Client: The target is an ATP-cone domain-containing protein from the Microgenomates group: MDIKVVKRNGKIETFDPEKIIRVLKAAGLDQVEAEKLTAKIINWLNERAKSQVTSLQIRDRVIIEIQKVDRVAAERFISYEKYKDKNYEVNY

The starting minibinder is: SEIDFSGFTPEQIPALYMAVVMVEDDGRLSEGHVKELKKMMKKEGISPKERDKVIKKIRKRIAEMQ

A model of the two together, with the target as the first chain:
């Protein structure tokens, strides 16, 4: 399924699992952990059966899953999301 | 899409990934981004002088990817 992500600034991009993996590795997950969590995000997207999702909806779902796996990584992910919220104009 | 981690310690790798994500999002690594990267490295126990060295190394690695 080809899913489109609506960013904070209204721009649309195609959902990219590799970007999710990079974000999770930035939070401190290893490759195996990042792939496993990304698969859960993909499953969730497929269950929604919608062609669009917002980046904020993906963020909220990532927070749910990452908190179950690694509290430190969850804190890092949330910190960057808050930075993006404060810098909306720059971060999309 | 493959990131080369040669020359980075395990403690430095998350900061490199974060910097790549920041550049993907915003097209460049701003001073605001650098502040966030340094906060991240401080939590990893990296000293202030080492953080500056790591930022230089990250900028160089990102330039090589372009």
């Amino acid at each position: 399924m080809d899913i489109k992500v609506v960013k904070r600034n209204g721009k649309i991009e195609t959902f990219d699992p590799e970007k999710i993996i990079r974000v999770l590795k930035a939070a401190g997950l290893d490759q195996v952990e990042a792939e496993k969590l990304t698969a859960k995000i993909i499953n969730w997207l497929n269950e929604r059966a919608k062609s669009q999702v917002t980046s904020l909806q993906i963020r909220d779902r990532v927070i749910i899953e990452i908190q179950k796996v690694d509290r430190v990584a969850a804190e890092r992910f949330i910190s960057y999301e808050k930075y993006k919220d404060k810098n909306y104009e720059v971060n999309y | 899409s493959e990131i080369d981690f040669s020359g980075f310690t395990p403690e430095q790798i998350p900061a490199l990934y974060m910097a790549v994500v920041m550049v993907e999002d915003d097209g460049r690594l701003s001073e605001g981004h650098v502040k966030e990267l340094k906060k991240m490295m401080k939590k990893e126990g990296i000293s202030p002088k080492e953080r500056d060295k790591v930022i230089k190394k990250i900028r160089k690695r990102i330039a090589e990817m372009q």

Consultant: Every structure here, and every gain, loss or tie in binding, is a computed estimate rather than a measurement.

Client: The first mutant has P14N, D25N and D26T. Binder Pro14 rests on target Ala26, Asp25 bonds with target Lys19 and Tyr80, and Asp26 has no regular partner. What is the expected binding outcome?

Consultant: Probably greatly diminished binding, so the starting design remains our template. No reliable bound arrangement emerges. Losing Asp25's salt bridge to the lysine may contribute.

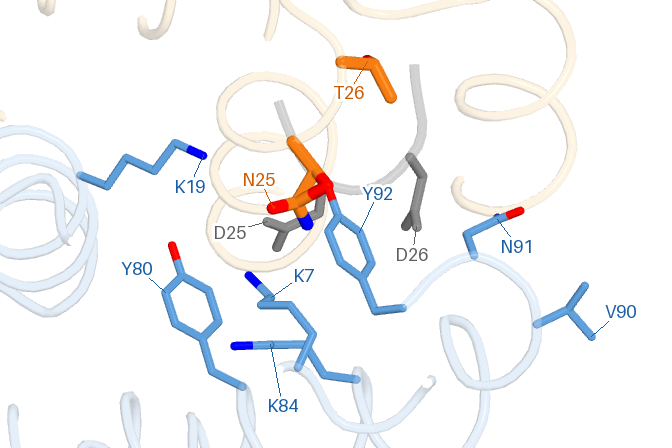
D25N and D26T near target Lys19 and Tyr80, with old side chains gray, new ones orange and target residues blue. Throughout, dashed lines are the polar contacts of just the one model drawn; only those that persist from model to model count as bonds in the text.

Client: Binder Met40 grazes target Ala26 and Arg76. What's the likely effect of M40E?

Consultant: Likely a large loss in binding, with no dependable placement. Despite the nearby arginine, this spot may tolerate a charge poorly.

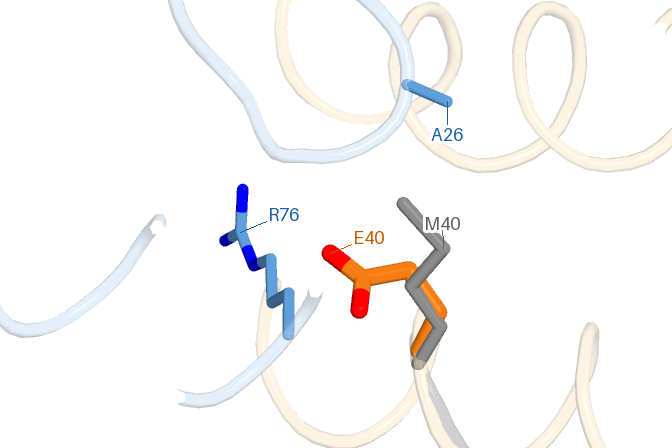
M40E overlaid on the template's pose, near target Ala26 and Arg76.

Client: Binder His33 lies against target Tyr83. Would H33S compromise the hold?

Consultant: Yes, likely weakening it. The binder's position becomes uncertain; serine is presumably too small to replace the ring contact.

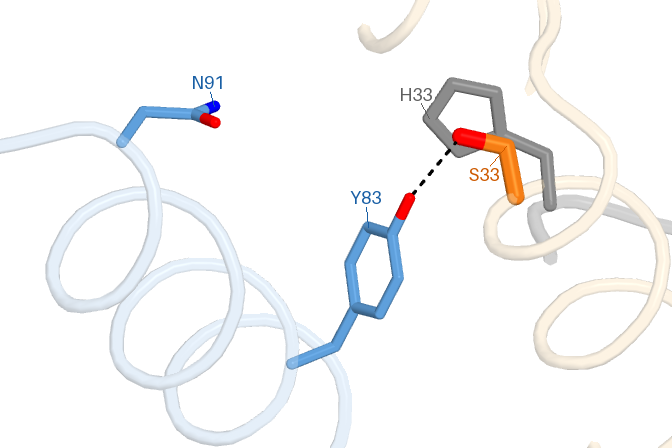
H33S near target Tyr83 and Asn91.

Client: Binder Ser1 skims target Arg22, Glu24 forms a salt bridge with it, and Met18 meets target Ala26 and Tyr80. What should we expect from S1T, M18E and E24M?

Consultant: Probably much weaker binding, without a convincing complex. Charging a hydrophobic contact and removing a salt bridge could both hurt.

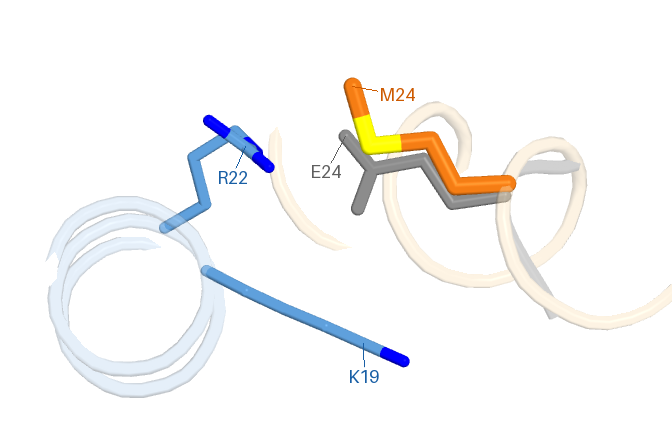
E24M overlaid on the template's pose, near target Lys19 and Arg22.

Client: What's the likely effect of M18A and D25L, replacing two first-helix residues that contact target Tyr80?

Consultant: Likely a large loss, with no trustworthy geometry. Alanine offers less surface and leucine cannot pair with target Lys19, so either may be responsible.

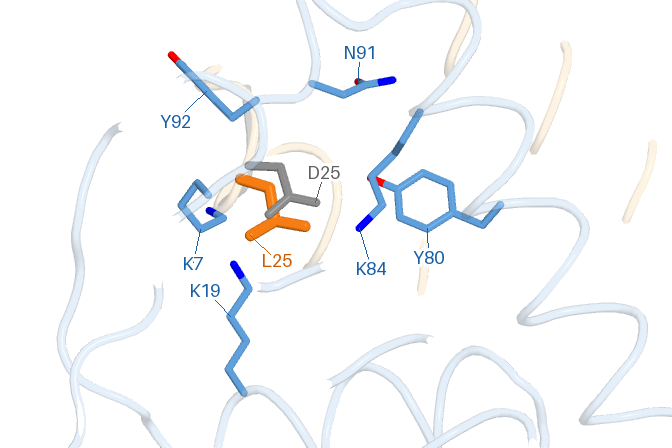
D25L overlaid on the template's pose, near target Lys19 and Tyr80.

Client: Binder Val21 nestles against target Arg22, Val23 and Tyr80. Glu36 leans on target Tyr83, which Ser30 brushes. Would V21L, S30A and E36D compromise the hold?

Consultant: Yes, likely severely, and the binder finds no clear seat. Leucine might crowd the valine's niche, though the edits cannot be separated.

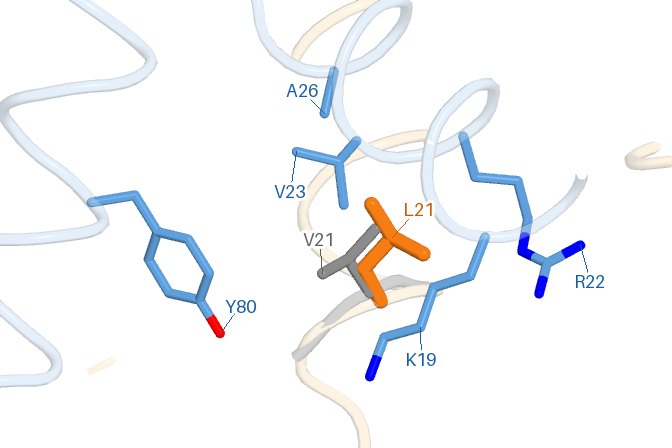
V21L overlaid on the template's pose, near target Arg22, Val23 and Tyr80.

Client: What is expected from E36F and M40I, at second-helix positions touching target Tyr83 and, faintly, Ala26 and Arg76?

Consultant: Probably unchanged binding, so the template stays. Phe36 reaches target Ser79, Tyr80 and Tyr83, and binder Ile3 meets target Arg22, but Ile40 makes no lasting contact. The edits may offset each other.

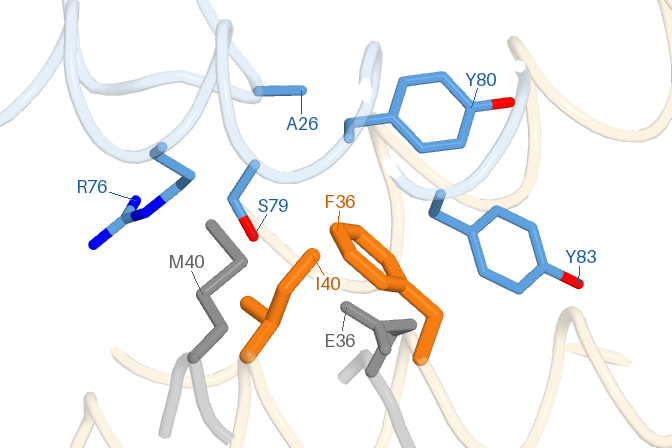
E36F and M40I near target Arg76, Ser79, Tyr80 and Tyr83.

Client: What's the likely effect of H33L, replacing the ring beside target Tyr83?

Consultant: Likely a loss, again with uncertain placement. Neither serine nor leucine substitutes, suggesting that histidine's flat shape or polarity matters.

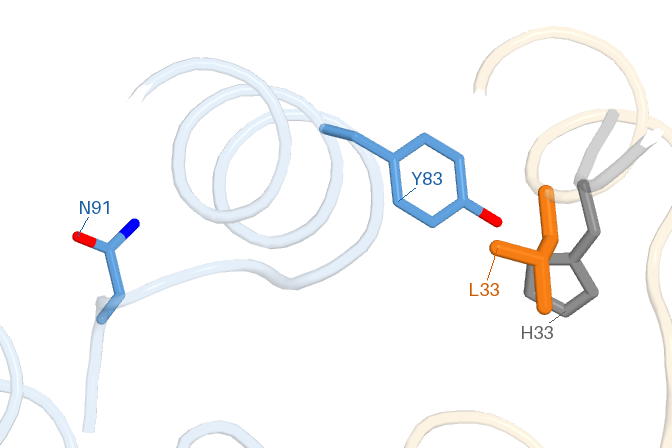
H33L near target Tyr83 and Asn91.

Client: Would E36F alone, replacing the glutamate against target Tyr83, compromise the hold?

Consultant: Unlikely; the hold would probably tighten greatly, and this becomes the template. Phe36 spans target Ser79, Tyr80 and Tyr83, an aromatic patch that plausibly prefers a ring to a carboxylate. M40I apparently cancels this benefit in the double mutant.

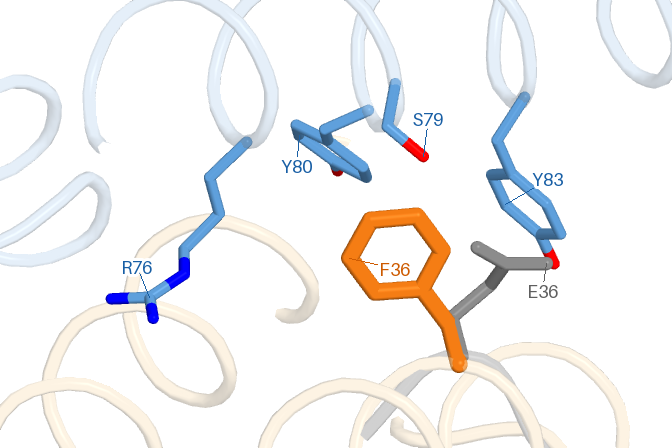
E36F near target Ser79, Tyr80 and Tyr83.

Client: Binder Val20 grazes target Arg22, Met22 rests on target Tyr80, and Asp26 now hydrogen-bonds to target Asn91. What is the expected outcome of V20W, M22Y and D26A?

Consultant: Probably sharply diminished binding, with no well-defined complex. Two bulky rings may not fit, and alanine cannot keep that side-chain bond.

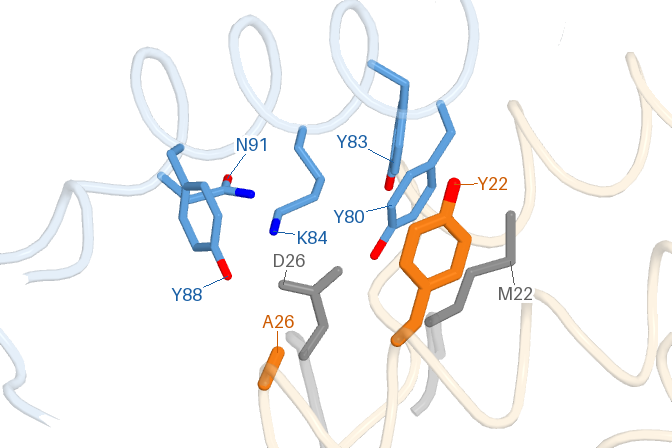
M22Y and D26A near target Tyr80, Tyr88 and Asn91.

Client: Binder Pro14 now only skims target Lys25, Ala26 and Arg76. What's the likely effect of P14I?

Consultant: Likely a large loss, leaving the binder without a settled position. Such faint contacts do not explain the drop.

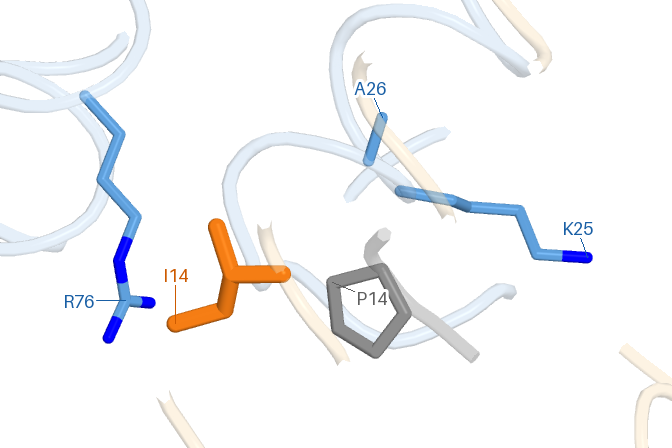
P14I near target Lys25, Ala26 and Arg76.

Client: Binder Ile3 brushes target Arg22, while Tyr17 covers target Arg22, Lys25 and Ala26, hydrogen-bonding to the lysine. Would I3E and Y17V compromise the hold?

Consultant: Yes, likely loosening it. Glu3 has no consistent partner and Val17 keeps only target Ala26. Losing tyrosine's reach and hydrogen bond is a plausible cause.

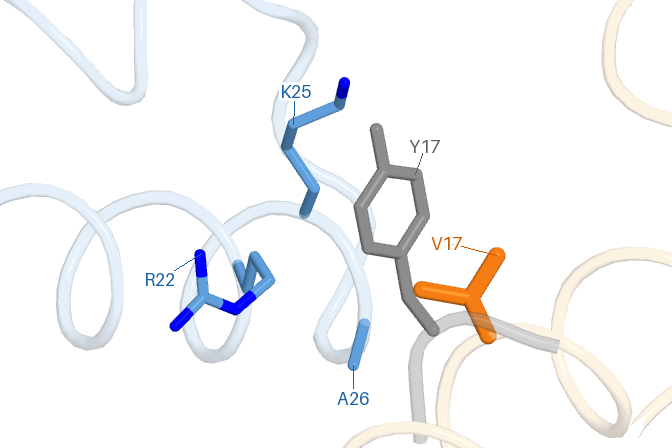
Y17V near target Arg22, Lys25 and Ala26.

Client: What is expected from I3V and K53E? Binder Ile3 has that light touch on target Arg22, and Lys53, in the third helix, has no stable target contact.

Consultant: Probably much improved binding, and both edits join the template. Val3 still grazes target Arg22, Glu53 stays unengaged, and binder Pro14 settles against target Gly28. These contacts hardly explain the gain, though added negative charge might suit this basic site.

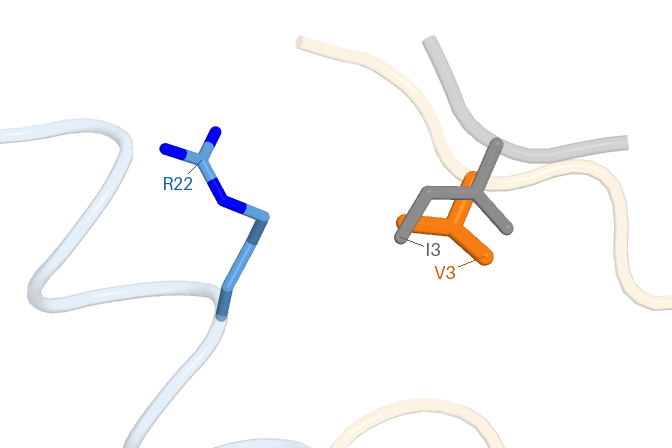
I3V near target Arg22.

Client: Binder Asp25 pairs with target Lys19 and hydrogen-bonds to Tyr80; Glu44 pairs with target Arg76. What's the likely effect of D25N and E44N?

Consultant: Likely a large loss. Asn25 hydrogen-bonds to target Lys19 and, through backbone, Asn91; Asn44 hydrogen-bonds to target Arg76; and binder Glu24 gains contact with Lys19. These interactions seem poor substitutes for two salt bridges.

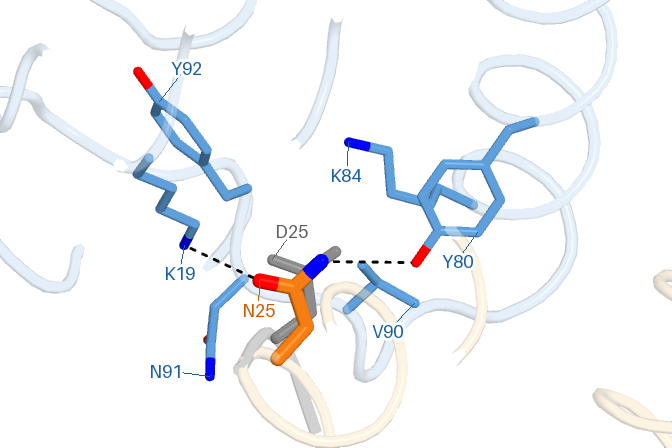
D25N near target Lys19, Tyr80 and Asn91.

Client: Binder Phe5, Ala15 and Arg28 have no persistent target contacts. Would F5E, A15W and R28E compromise the hold?

Consultant: Unlikely; it would probably tighten, and all three enter the template. Glu5 forms a salt bridge with target Lys25, Trp15 brushes target Arg76, and Glu28 has no partner. Binder Asp25 gains a bridge to target Lys7 and Met40 meets target Ser79, while Met18 leaves target Tyr80. Better charge matching may help, but no single edit can take credit.

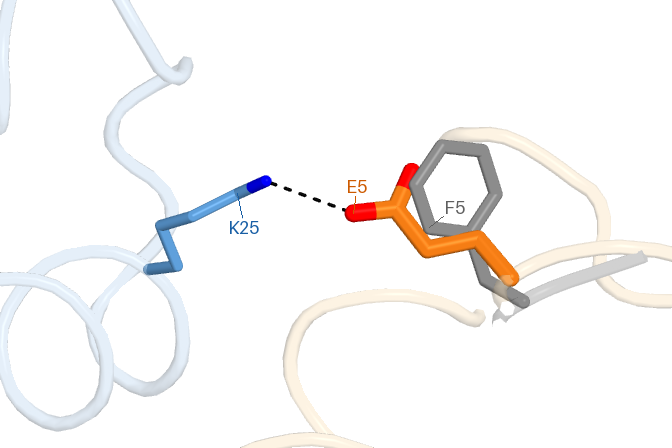
F5E near target Lys25.

Client: Binder Pro14 sits on target Gly28, and Gly32 skims target Tyr83. What is the expected outcome of P14I and G32E?

Consultant: Probably unchanged binding, so neither is kept. Ile14 contacts target Gly28 and Arg76, while Glu32 only grazes target Tyr83. P14I's earlier penalty may depend on the surrounding sequence, or G32E may compensate.

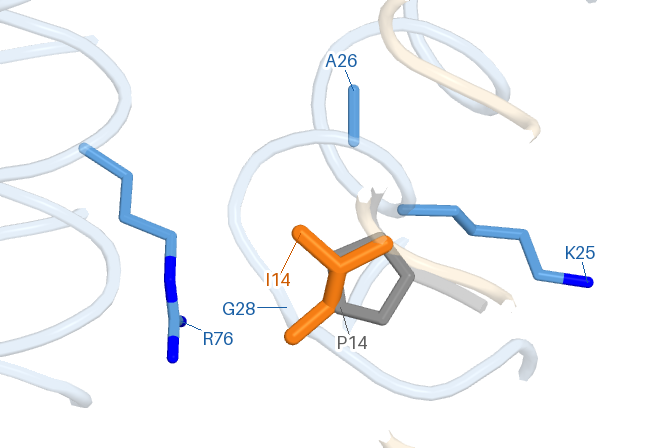
P14I near target Gly28 and Arg76.

Client: What's the likely effect of A19G, at a first-helix position that does not engage the target?

Consultant: Likely no real change, and the template stands. Glycine finds no partner either, so the methyl group appears dispensable.

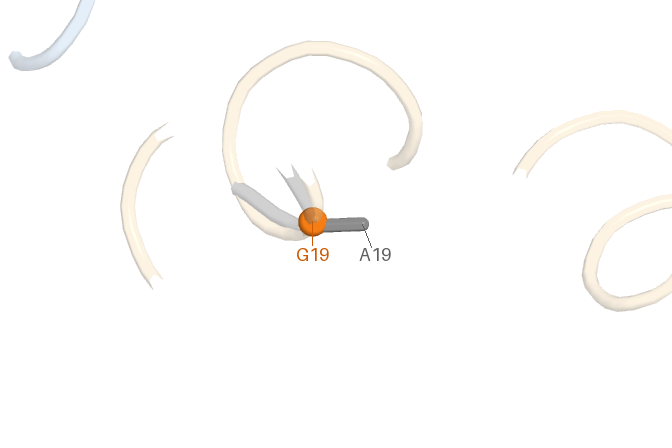
A19G, with no target residue close enough to draw.

Client: Binder Tyr17 covers target Arg22, Lys25 and Ala26, and Phe36 covers target Ser79, Tyr80 and Tyr83. Would Y17H and F36K compromise the hold?

Consultant: Yes, likely weakening it. His17 loses target Arg22 and the hydrogen bond to Lys25. Lys36 hydrogen-bonds to target Ser79 and keeps Tyr83 but loses Tyr80, which binder Met18 regains. Asp25's bridge to target Lys7 also breaks. Reduced aromatic coverage may outweigh the new bonds.

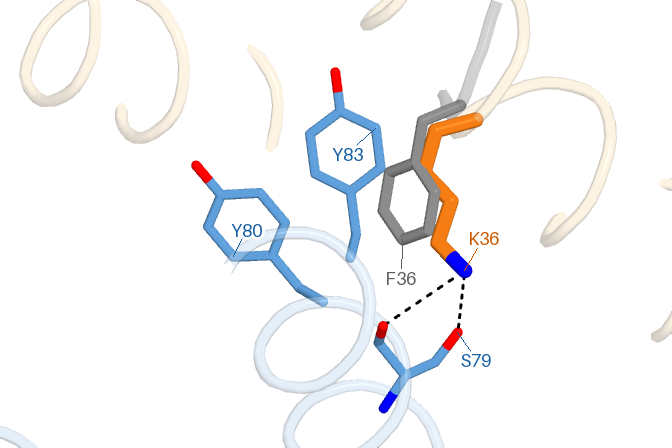
F36K near target Ser79, Tyr80 and Tyr83.

Client: Binder Ser1 grazes target Arg22, Glu24 lies along and pairs with it, and Phe36 occupies the tyrosine patch. What is expected from S1W, E24D and F36Y?

Consultant: Probably diminished binding. Trp1 only brushes target Arg22, Asp24 bridges target Lys19 and Arg22, and Tyr36 keeps both tyrosines while hydrogen-bonding to target Ser79 and Tyr80's backbone. However, binder Met40 loses target Arg76 and Ser79, and Asp25 loses target Lys7. The new bonds may come at the expense of neighboring contacts.

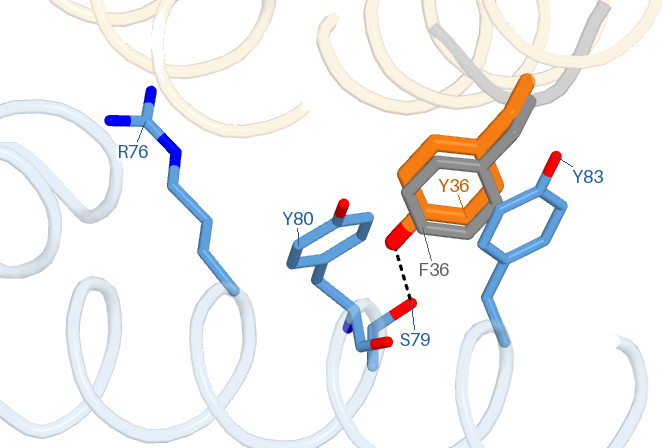
F36Y near target Arg76, Ser79, Tyr80 and Tyr83.

Client: Which design ranks best overall?

Consultant: The one carrying I3V, F5E, A15W, R28E, E36F and K53E, predicted to bind far better than the start: SEVDESGFTPEQIPWLYMAVVMVEDDGELSEGHVKFLKKMMKKEGISPKERDEVIKKIRKRIAEMQ

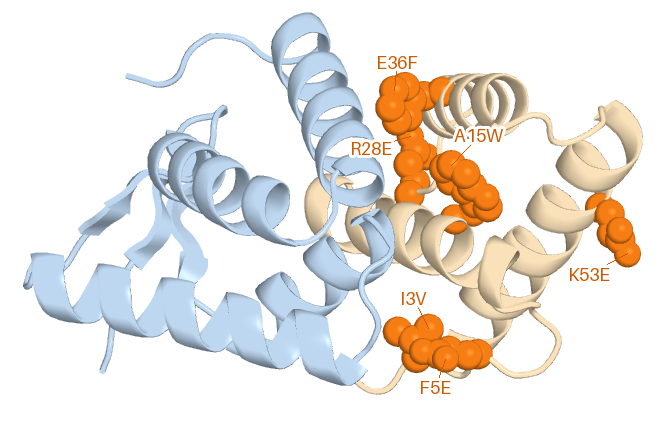
The final complex, with the target pale blue, the binder pale orange and side chains differing from the start as orange spheres.

Client: What does this target want from a binder?

Consultant: The predictions favor acidic side chains around a hydrophobic and aromatic center. Binder Glu5 pairs with target Lys25, Glu24 with Arg22, Asp25 with Lys7 and Lys19, and Glu44 with Arg76, while Asp26 hydrogen-bonds to target Tyr88.

In the center, the clearest preference is phenylalanine at binder position 36, against target Ser79, Tyr80 and Tyr83, supported by histidine at 33 and flexible methionine at 40. On the binder's first helix, aromatic Tyr17 and nonpolar Met18, Val21 and Met22 cover target Arg22, Val23, Lys25, Ala26 and Tyr80, though the evidence for each comes from combined edits. Proline is the safer choice at 14, beside target Gly28.

The predictions argue against neutralizing the salt-bridging acids, putting charges at hydrophobic contacts, or resizing the first helix's central side chains. Extra hydrogen bonds alone do not promise tighter modelled binding when packing or charge pairing is lost.